A phenylalanine stands out from a strand of Bacteroides serine O-acetyltransferase, the target considered here. It belongs to a site of small side chains, largely valine, threonine and glycine, bordered by loops that carry lysine, arginine and asparagine. A nanobody directed at this site is mutated in successive trials, each built on the best design so far, the current lead. All structures and effects on binding are computed by a model, and none is measured.

The target sequence is: MCSYRGGGVNIHHGWGTIVLAERIGENFSVYQNVTVGYGKDGKPSIGNHVSIYSGAVVFGGITIGDHVRIAANTVVRTDIPPHSLVYGNPAVIVH

The starting nanobody, numbered sequentially rather than by an antibody scheme, is: QVQLQESGGGLVQAGGSLRLSCKASGIDISDYLMTWYRQAPGKERELVALIFFNGFTRTVDSVKGRFTISRDNVQNTVYLEMNNLKPEDTAVYYCNAVDYDTDDSYWGQGTQVTVSS

Predicted complex (target, then binder):
């Protein structure tokens, strides 16, 4: 379950994807086998123009800033500043 | 110190089955997001299946219906039951644990699964 506000949710090959977010901004793109889910402290809030690539896992009561790209198979458990590329596990943030 | 030790890999014919185990020490797996990944030669490490603290599981589409993740919190062990194995499942399989309260992440050393045609 997610709260949607704004326009443009783009699901690219979305099979196997679940998005349980507190909020989703506009122009959200998500690929296959992505999990956006809750942790013990809540669900992610997702900003505008965010892309989440195949197999990524984003969870917990964190904030994903505007214009963030989360690379394939990345695990994100921390707040991500706007205009970042995130990859790896543990995640590496390029801002 | 934290250790994740995978076992149960090996050589198996297509259509066969294996059960992988990931025994953890130094952590309580019930506090972690437990995940199986795999890496085939020349490819990036990719998600296979995960199990959340509350028992909710996910498997990727390519293995849906064939692979099952489970855990035994008493034995502190996560399993991957793999059925109807295919040559494309050939990879090193890794266990991963990510803390629900921090971004701490731990990896096992991997176990090889080879599926012959």
């Amino acid at each position: 379950m997610c709260s949607y506000r704004g326009g443009g949710v783009n699901i690219h090959h979305g099979w196997g994807t679940i998005v349980l977010a507190e909020r989703i901004g506009e122009n959200f793109s998500v690929y296959q086998n992505v999990t956006v889910g809750y942790g013990k402290d809540g669900k992610p809030s997702i900003g505008n123009h965010v892309s989440i690539y195949s197999g990524a896992v984003v969870f917990g009561g964190i904030t994903i800033g505007d214009h963030v790209r989360i690379a394939a198979n990345t695990v994100v458990r921390t707040d991500i500043p706007p205009h970042s590329l995130v990859y790896g596990n543990p995640a590496v943030i390029v801002h | 110190q934290v250790q994740l030790q995978e076992s149960g890999g090996g050589l198996v014919q297509a259509g066969g089955s294996l059960r992988l185990s990931c025994k953890a020490s130094g952590i309580d797996i019930s506090d972690y997001l437990m995940t199986w990944y795999r890496q085939a030669p020349g490819k990036e490490r990719e998600l296979v299946a995960l199990i959340f603290f509350n028992g909710f599981t996910r498997t990727v589409d390519s293995v849906k219906g064939r692979f099952t993740i489970s855990r035994d919190n008493v034995q502190n062990t996560v399993y991957l039951e793999m059925n109807n194995l295919k040559p494309e499942d050939t990879a090193v399989y890794y266990c991963n644990a990510v803390d629900y309260d921090t971004d701490d992440s731990y990896w096992g050393q991997g176990t090889q699964v080879t599926v012959s045609s």

In the starting complex, the nanobody's Leu33 in CDR1 and Val98 and Tyr100 in CDR3 gather around the target's Phe59. CDR2 covers the target's Ile18, Thr35 and Val57, while framework residues form hydrogen bonds with its Asn33, Asn73 and Asn89.

Trial 1 makes L33Y+D103G, replacing the leucine that rests on the target's Phe59 and a CDR3 aspartate that lies against its Thr78. Predicted affinity falls steeply, and the model cannot place the nanobody reliably. Tyrosine may crowd Phe59, or glycine may loosen CDR3.

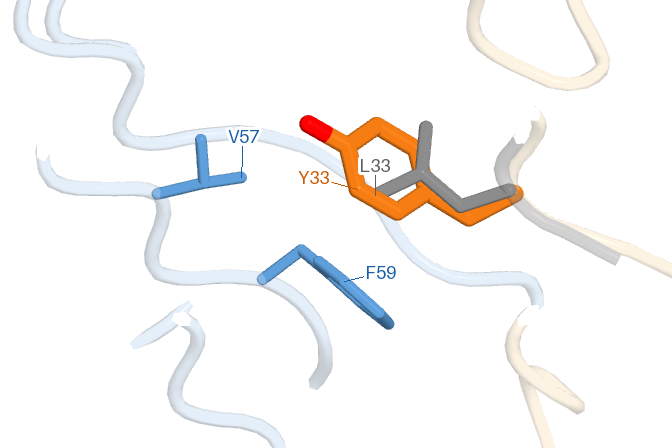
L33Y is shown beside Val57 and Phe59, with the old side chain gray, the new one orange and the target's residues blue. Each close-up shows one of several predicted models, with close polar atoms joined by dashes; the text counts only contacts that most of the models share.

In trial 2, L33G+V98F alters two neighbours of the target's Phe59, of which the valine also meets its Val75. The variant scores far below the current lead and has no dependable modelled position. Glycine plausibly leaves a gap, while a new ring at position 98 may be too large for the space that valine fills.

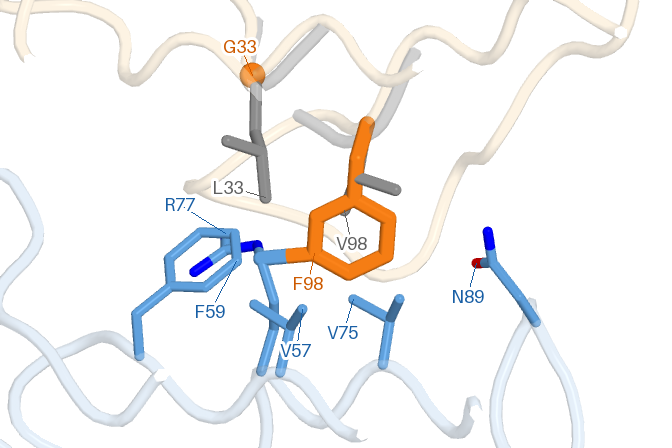
V98F and L33G appear with the target's Val57, Phe59 and Val75.

Trial 3, V98I+D101W+S105G, is confined to CDR3. Val98 contacts the target's Phe59 and Val75, Asp101 grazes its Arg77, and Ser105 hydrogen-bonds to its Asn89 and leans on Pro90. The combination is predicted to weaken binding. Isoleucine keeps the valine's partners and tryptophan reaches the target's Lys40 and Asp41, but glycine makes no lasting contact. Losing the serine may outweigh these additions, even though the nanobody's Tyr37 now bonds to Asn89.

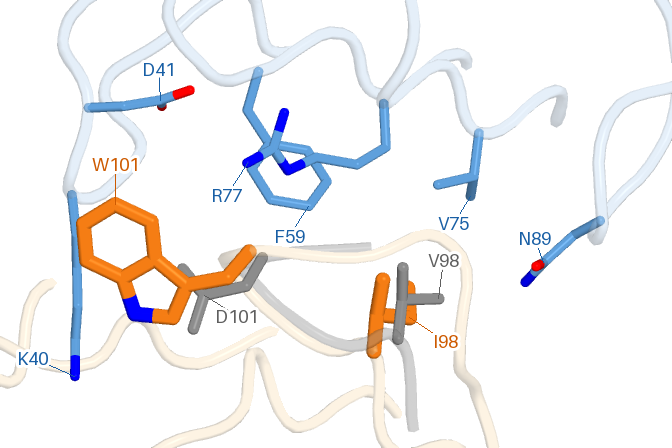
V98I and D101W are drawn with the target's Lys40, Asp41, Phe59 and Val75.

Trial 4 introduces S30T+D31N+N54D. In CDR1, Ser30 brushes the target's Lys40 and Asp31 forms a salt bridge with it, while Asn54 in CDR2 has no regular partner. Predicted affinity is essentially unchanged, and the starting design stays. The salt bridge becomes a hydrogen bond, and the new Asp54 bonds to the target's Tyr38, which the nanobody's Phe52 now also touches. These gains and losses may roughly cancel.

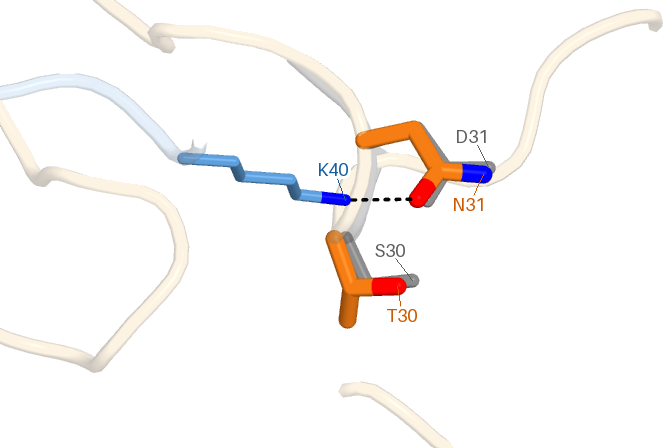
D31N and S30T are shown near the target's Lys40.

With D31L+L33S, trial 5 changes the aspartate paired with the target's Lys40 and the leucine on its Phe59. This is predicted to impair binding severely, leaving the complex too uncertain to interpret. Since trial 4 tolerates losing the salt bridge, suspicion falls more on serine, which is small and polar for a site against an aromatic ring.

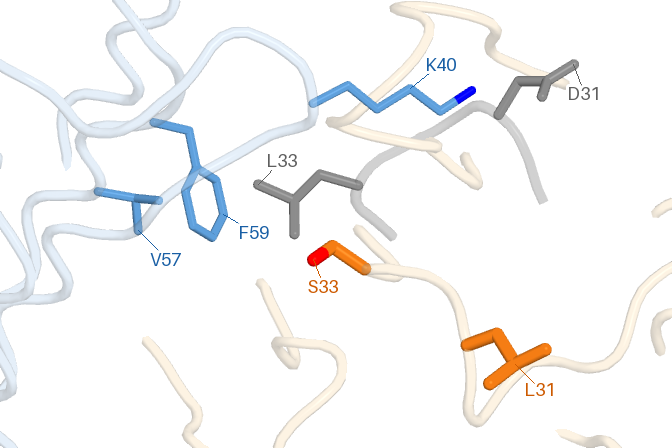
L33S and D31L appear with the target's Lys40, Val57 and Phe59.

Trial 6 combines L33F+F53L+R58K. Besides the leucine on the target's Phe59, it changes two CDR2 residues: Phe53 lies over the target's Gly39 and Lys40, and Arg58 runs along its Ile18 while hydrogen-bonding to Thr35 and the Gly16 backbone. The variant scores far below the current lead. No trustworthy arrangement emerges, although a rigid ring may fit poorly at position 33 and lysine may not reproduce arginine's hydrogen bonds.

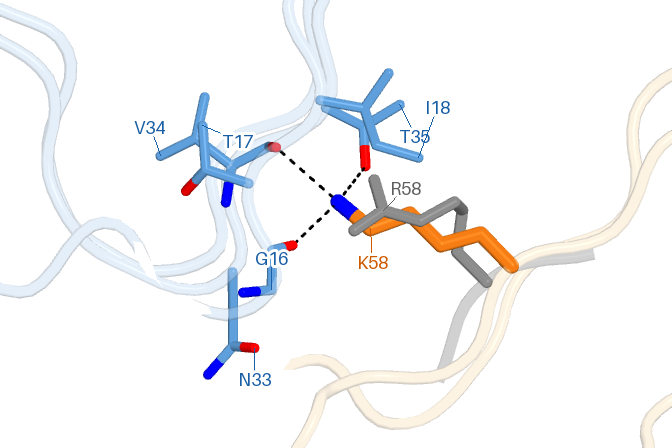
R58K is drawn beside the target's Gly16, Ile18 and Thr35.

Trial 7 makes F53P+Y100D+D103N. Phe53 covers the target's Gly39 and Lys40, Tyr100 touches its Gly39 and Phe59 and bonds through the backbone to its Arg77, and Asp103 meets its Thr78. Predicted affinity rises, and the variant becomes the current lead with all three mutations.

Asp100 retains the tyrosine's partners, adding a salt bridge to the target's Arg77 and a hydrogen bond to its Lys40 backbone. Asn103 bonds to the backbone of the target's Ala91, and the backbone of the nanobody's Arg45 to the target's Asn73. Pro53 makes no stable contact, the nanobody's Leu50 eases away from the target's Val57, and Lys40 exchanges the nanobody's Asp31 for Asp101. An acid between two basic target residues is a plausible source of the gain, though no mutation is isolated.

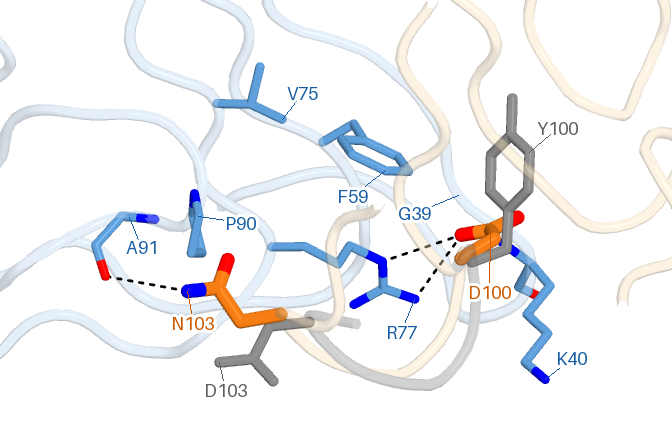
Y100D and D103N are shown among the target's Lys40, Phe59, Arg77 and Ala91.

In trial 8, F52D+D100L replaces the CDR2 ring lying on the target's Thr35 and Phe59, along with the aspartate paired with its Arg77. Predicted affinity falls sharply. The nanobody adopts a different position, with Asp52 bonding to the target's Tyr53 and Leu100 lying against the target's Tyr31, Tyr53 and Ser54. Placing charge on a nonpolar patch while removing it beside arginine probably disfavours the earlier fit.

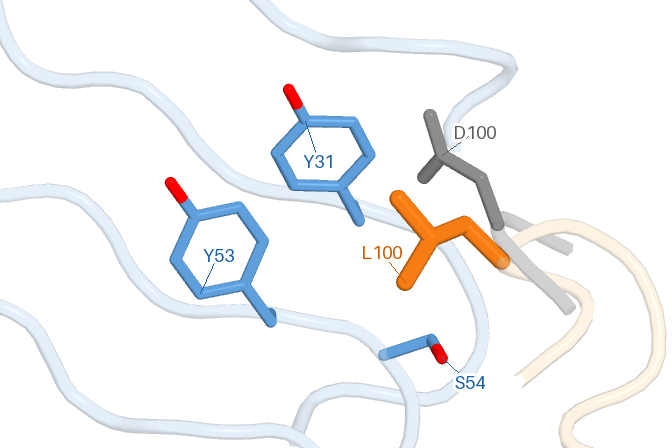
D100L appears with the target's Tyr31, Tyr53 and Ser54, with the old binder superimposed on the new pose.

Trial 9, F52W+D100G, revisits the same contacts with the target's Thr35, Phe59 and Arg77. It is predicted to weaken binding greatly, and the model settles on no clear placement. Tryptophan may be too bulky, and glycine cannot supply the salt bridge.

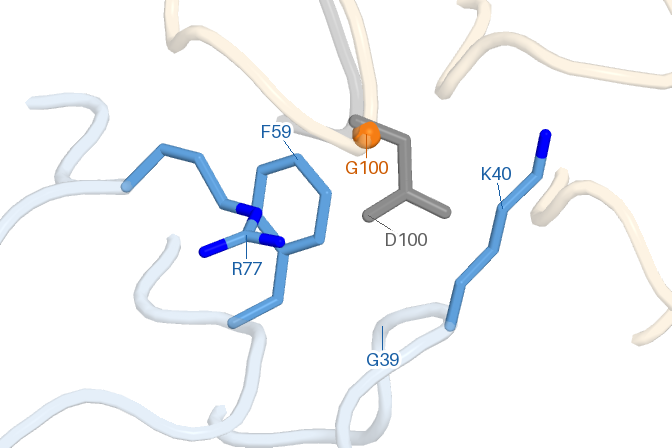
D100G is drawn with the target's Gly39, Lys40, Phe59 and Arg77.

Trial 10 applies L33F+N103Q to the leucine on the target's Phe59 and the asparagine bonded to its Ala91 backbone. The result scores far below the current lead, without a reliable structure. Glutamine may overreach, but the recurrence of L33F from trial 6 suggests that an aromatic ring suits position 33 poorly.

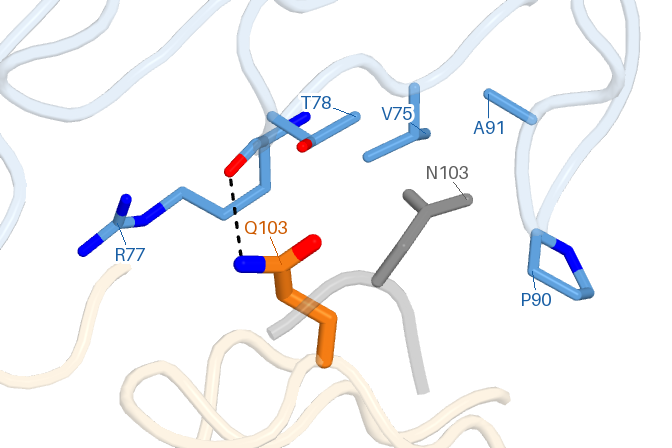
N103Q is shown near the target's Arg77, Thr78 and Ala91.

Trial 11 makes L50N+F52L+V98E. Leu50 lightly touches the target's Thr35 and Val57, Phe52 covers its Thr35 and Phe59, and Val98 meets its Phe59 and Val75. A large fall in predicted affinity follows, and the new contacts cannot be resolved. Burying an amide and a carboxylate on this mostly nonpolar surface would probably strip them of water with little in return.

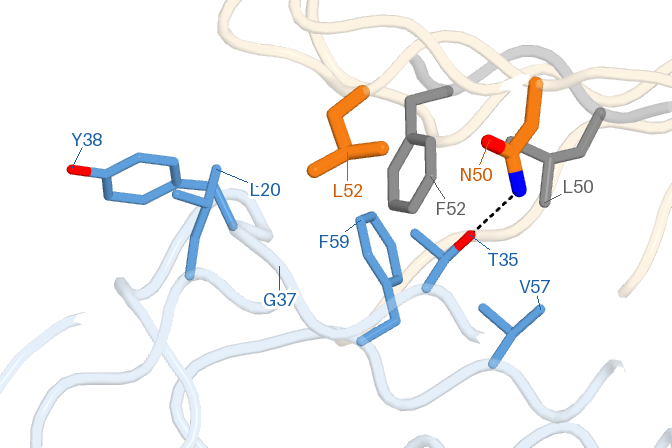
F52L and L50N appear with the target's Thr35, Val57 and Phe59.

In trial 12, F56D+R58S+V98Y changes a phenylalanine skimming the target's Ile18, the arginine bonded to its Gly16, Val34 and Thr35, and the valine on its Phe59 and Val75. Together they are predicted to impair binding heavily, and the nanobody's position is uncertain. Serine may be too short for those hydrogen bonds, while tyrosine may crowd position 98, as proposed for phenylalanine.

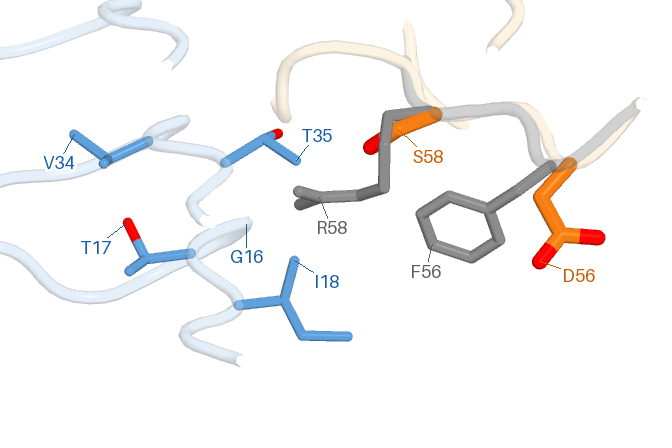
R58S and F56D are drawn near the target's Gly16, Ile18 and Thr35, with the variant overlaid on the earlier design's pose.

Trial 13, R58N+D99P, changes that same arginine and a CDR3 aspartate in marginal contact with the target's Phe59 and Arg77. The pair is predicted to strengthen binding, and both mutations pass into the current lead.

Asn58 gives up the bond to the target's Val34 but keeps those to Gly16 and Thr35 and the contact with Ile18, while Pro99 remains peripheral. The nanobody's Leu33 and Phe52 now reach the target's Val57, and Phe52 also meets its Gly37. The shorter amide may let CDR2 settle closer, and proline may stiffen CDR3, but their contributions cannot be separated.

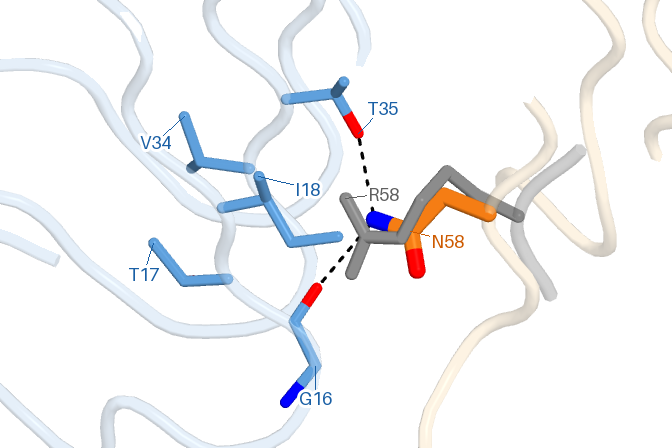
R58N is shown with the target's Gly16, Ile18, Val34 and Thr35.

Trial 14 introduces L50R+N58S, where leucine sits on the target's Val57 and asparagine bonds to its Gly16 and Thr35. The variant scores far below the current lead and yields no credible complex. Arginine would bring bulk and charge to a nonpolar contact, and serine may again fall short of its partners.

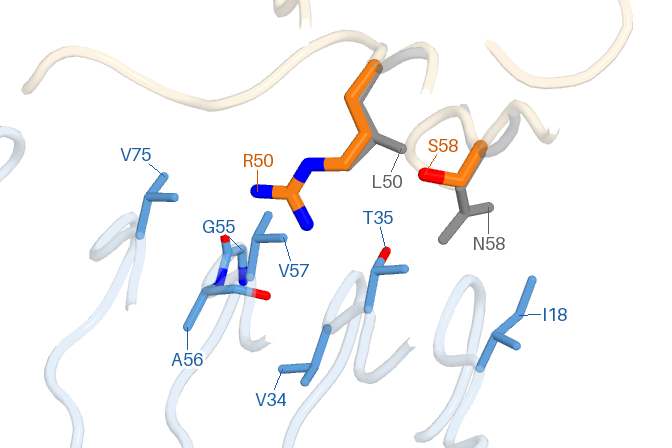
L50R and N58S appear beside the target's Ile18, Thr35 and Val57, with the variant superimposed on the earlier design's pose.

In trial 15, F56Y+N58I replaces two residues resting on the target's Ile18, the second also bonded to its Gly16 and Thr35. Predicted affinity drops steeply, and the geometry is left in doubt. Isoleucine's inability to form side-chain hydrogen bonds seems a likelier cause than tyrosine's added hydroxyl, although neither is tested alone.

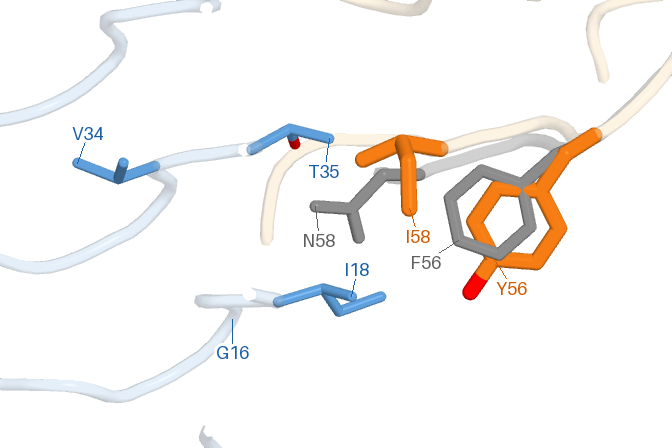
N58I and F56Y are drawn with the target's Gly16, Ile18 and Thr35.

Trial 16 makes L50G+F52Y+D100P. Leu50 touches the target's Val57, Phe52 spans its Thr35, Gly37, Tyr38, Val57 and Phe59, and Asp100 links its Arg77 and Lys40 backbone. The set is predicted to weaken binding drastically, with no secure placement. Lost nonpolar contact, a buried hydroxyl and a missing salt bridge could each contribute.

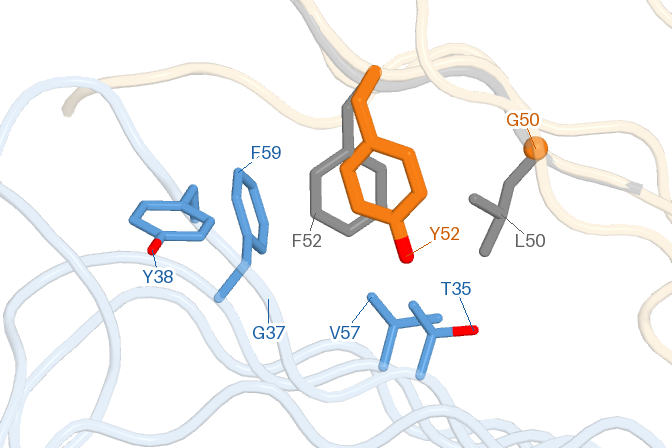
F52Y and L50G are shown with the target's Thr35, Tyr38, Val57 and Phe59, with the variant overlaid on the earlier design's pose.

The best design overall is that of trial 13, carrying F53P+R58N+D99P+Y100D+D103N. It scores far above the starting nanobody, and its interface is modelled with confidence.

Its sequence is: QVQLQESGGGLVQAGGSLRLSCKASGIDISDYLMTWYRQAPGKERELVALIFPNGFTNTVDSVKGRFTISRDNVQNTVYLEMNNLKPEDTAVYYCNAVPDDTNDSYWGQGTQVTVSS

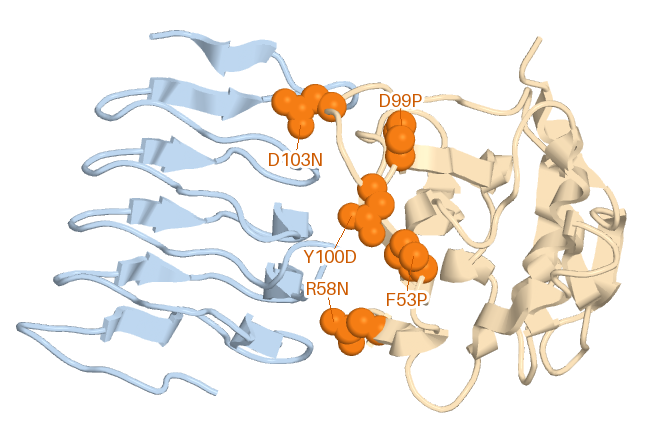
The whole final complex is shown with the target pale blue, the binder pale orange and the side chains that differ from the start as orange spheres.

Against this target, the predictions favour a closely fitted nonpolar centre, with the nanobody's Leu33, Leu50, Phe52 and Val98 covering the target's Val57, Phe59 and Val75. Every variant that alters one of these scores lower, though always in company with other mutations. Added bulk, glycine, and polar or charged side chains all appear best avoided there.

Around that centre, the predictions favour polar groups of suitable reach. Position 58 suits a side chain that can bond to both the target's Gly16 backbone and Thr35, as asparagine and arginine do, whereas variants with serine, lysine or isoleucine fare poorly. Aspartates at 100 and 101 complement the target's Arg77 and Lys40, despite its Asp41 lying near position 100, and asparagine at 103 bonds along the loop bearing Arg77 and Thr78. Proline is accommodated at 53 and 99, where it makes little contact. Finally, the favoured design preserves the framework contacts with the target's Trp15, Asn33 and Asn73, and keeps the nanobody's Asn96, Ser105 and Trp107 hydrogen-bonded to the target's Asn89.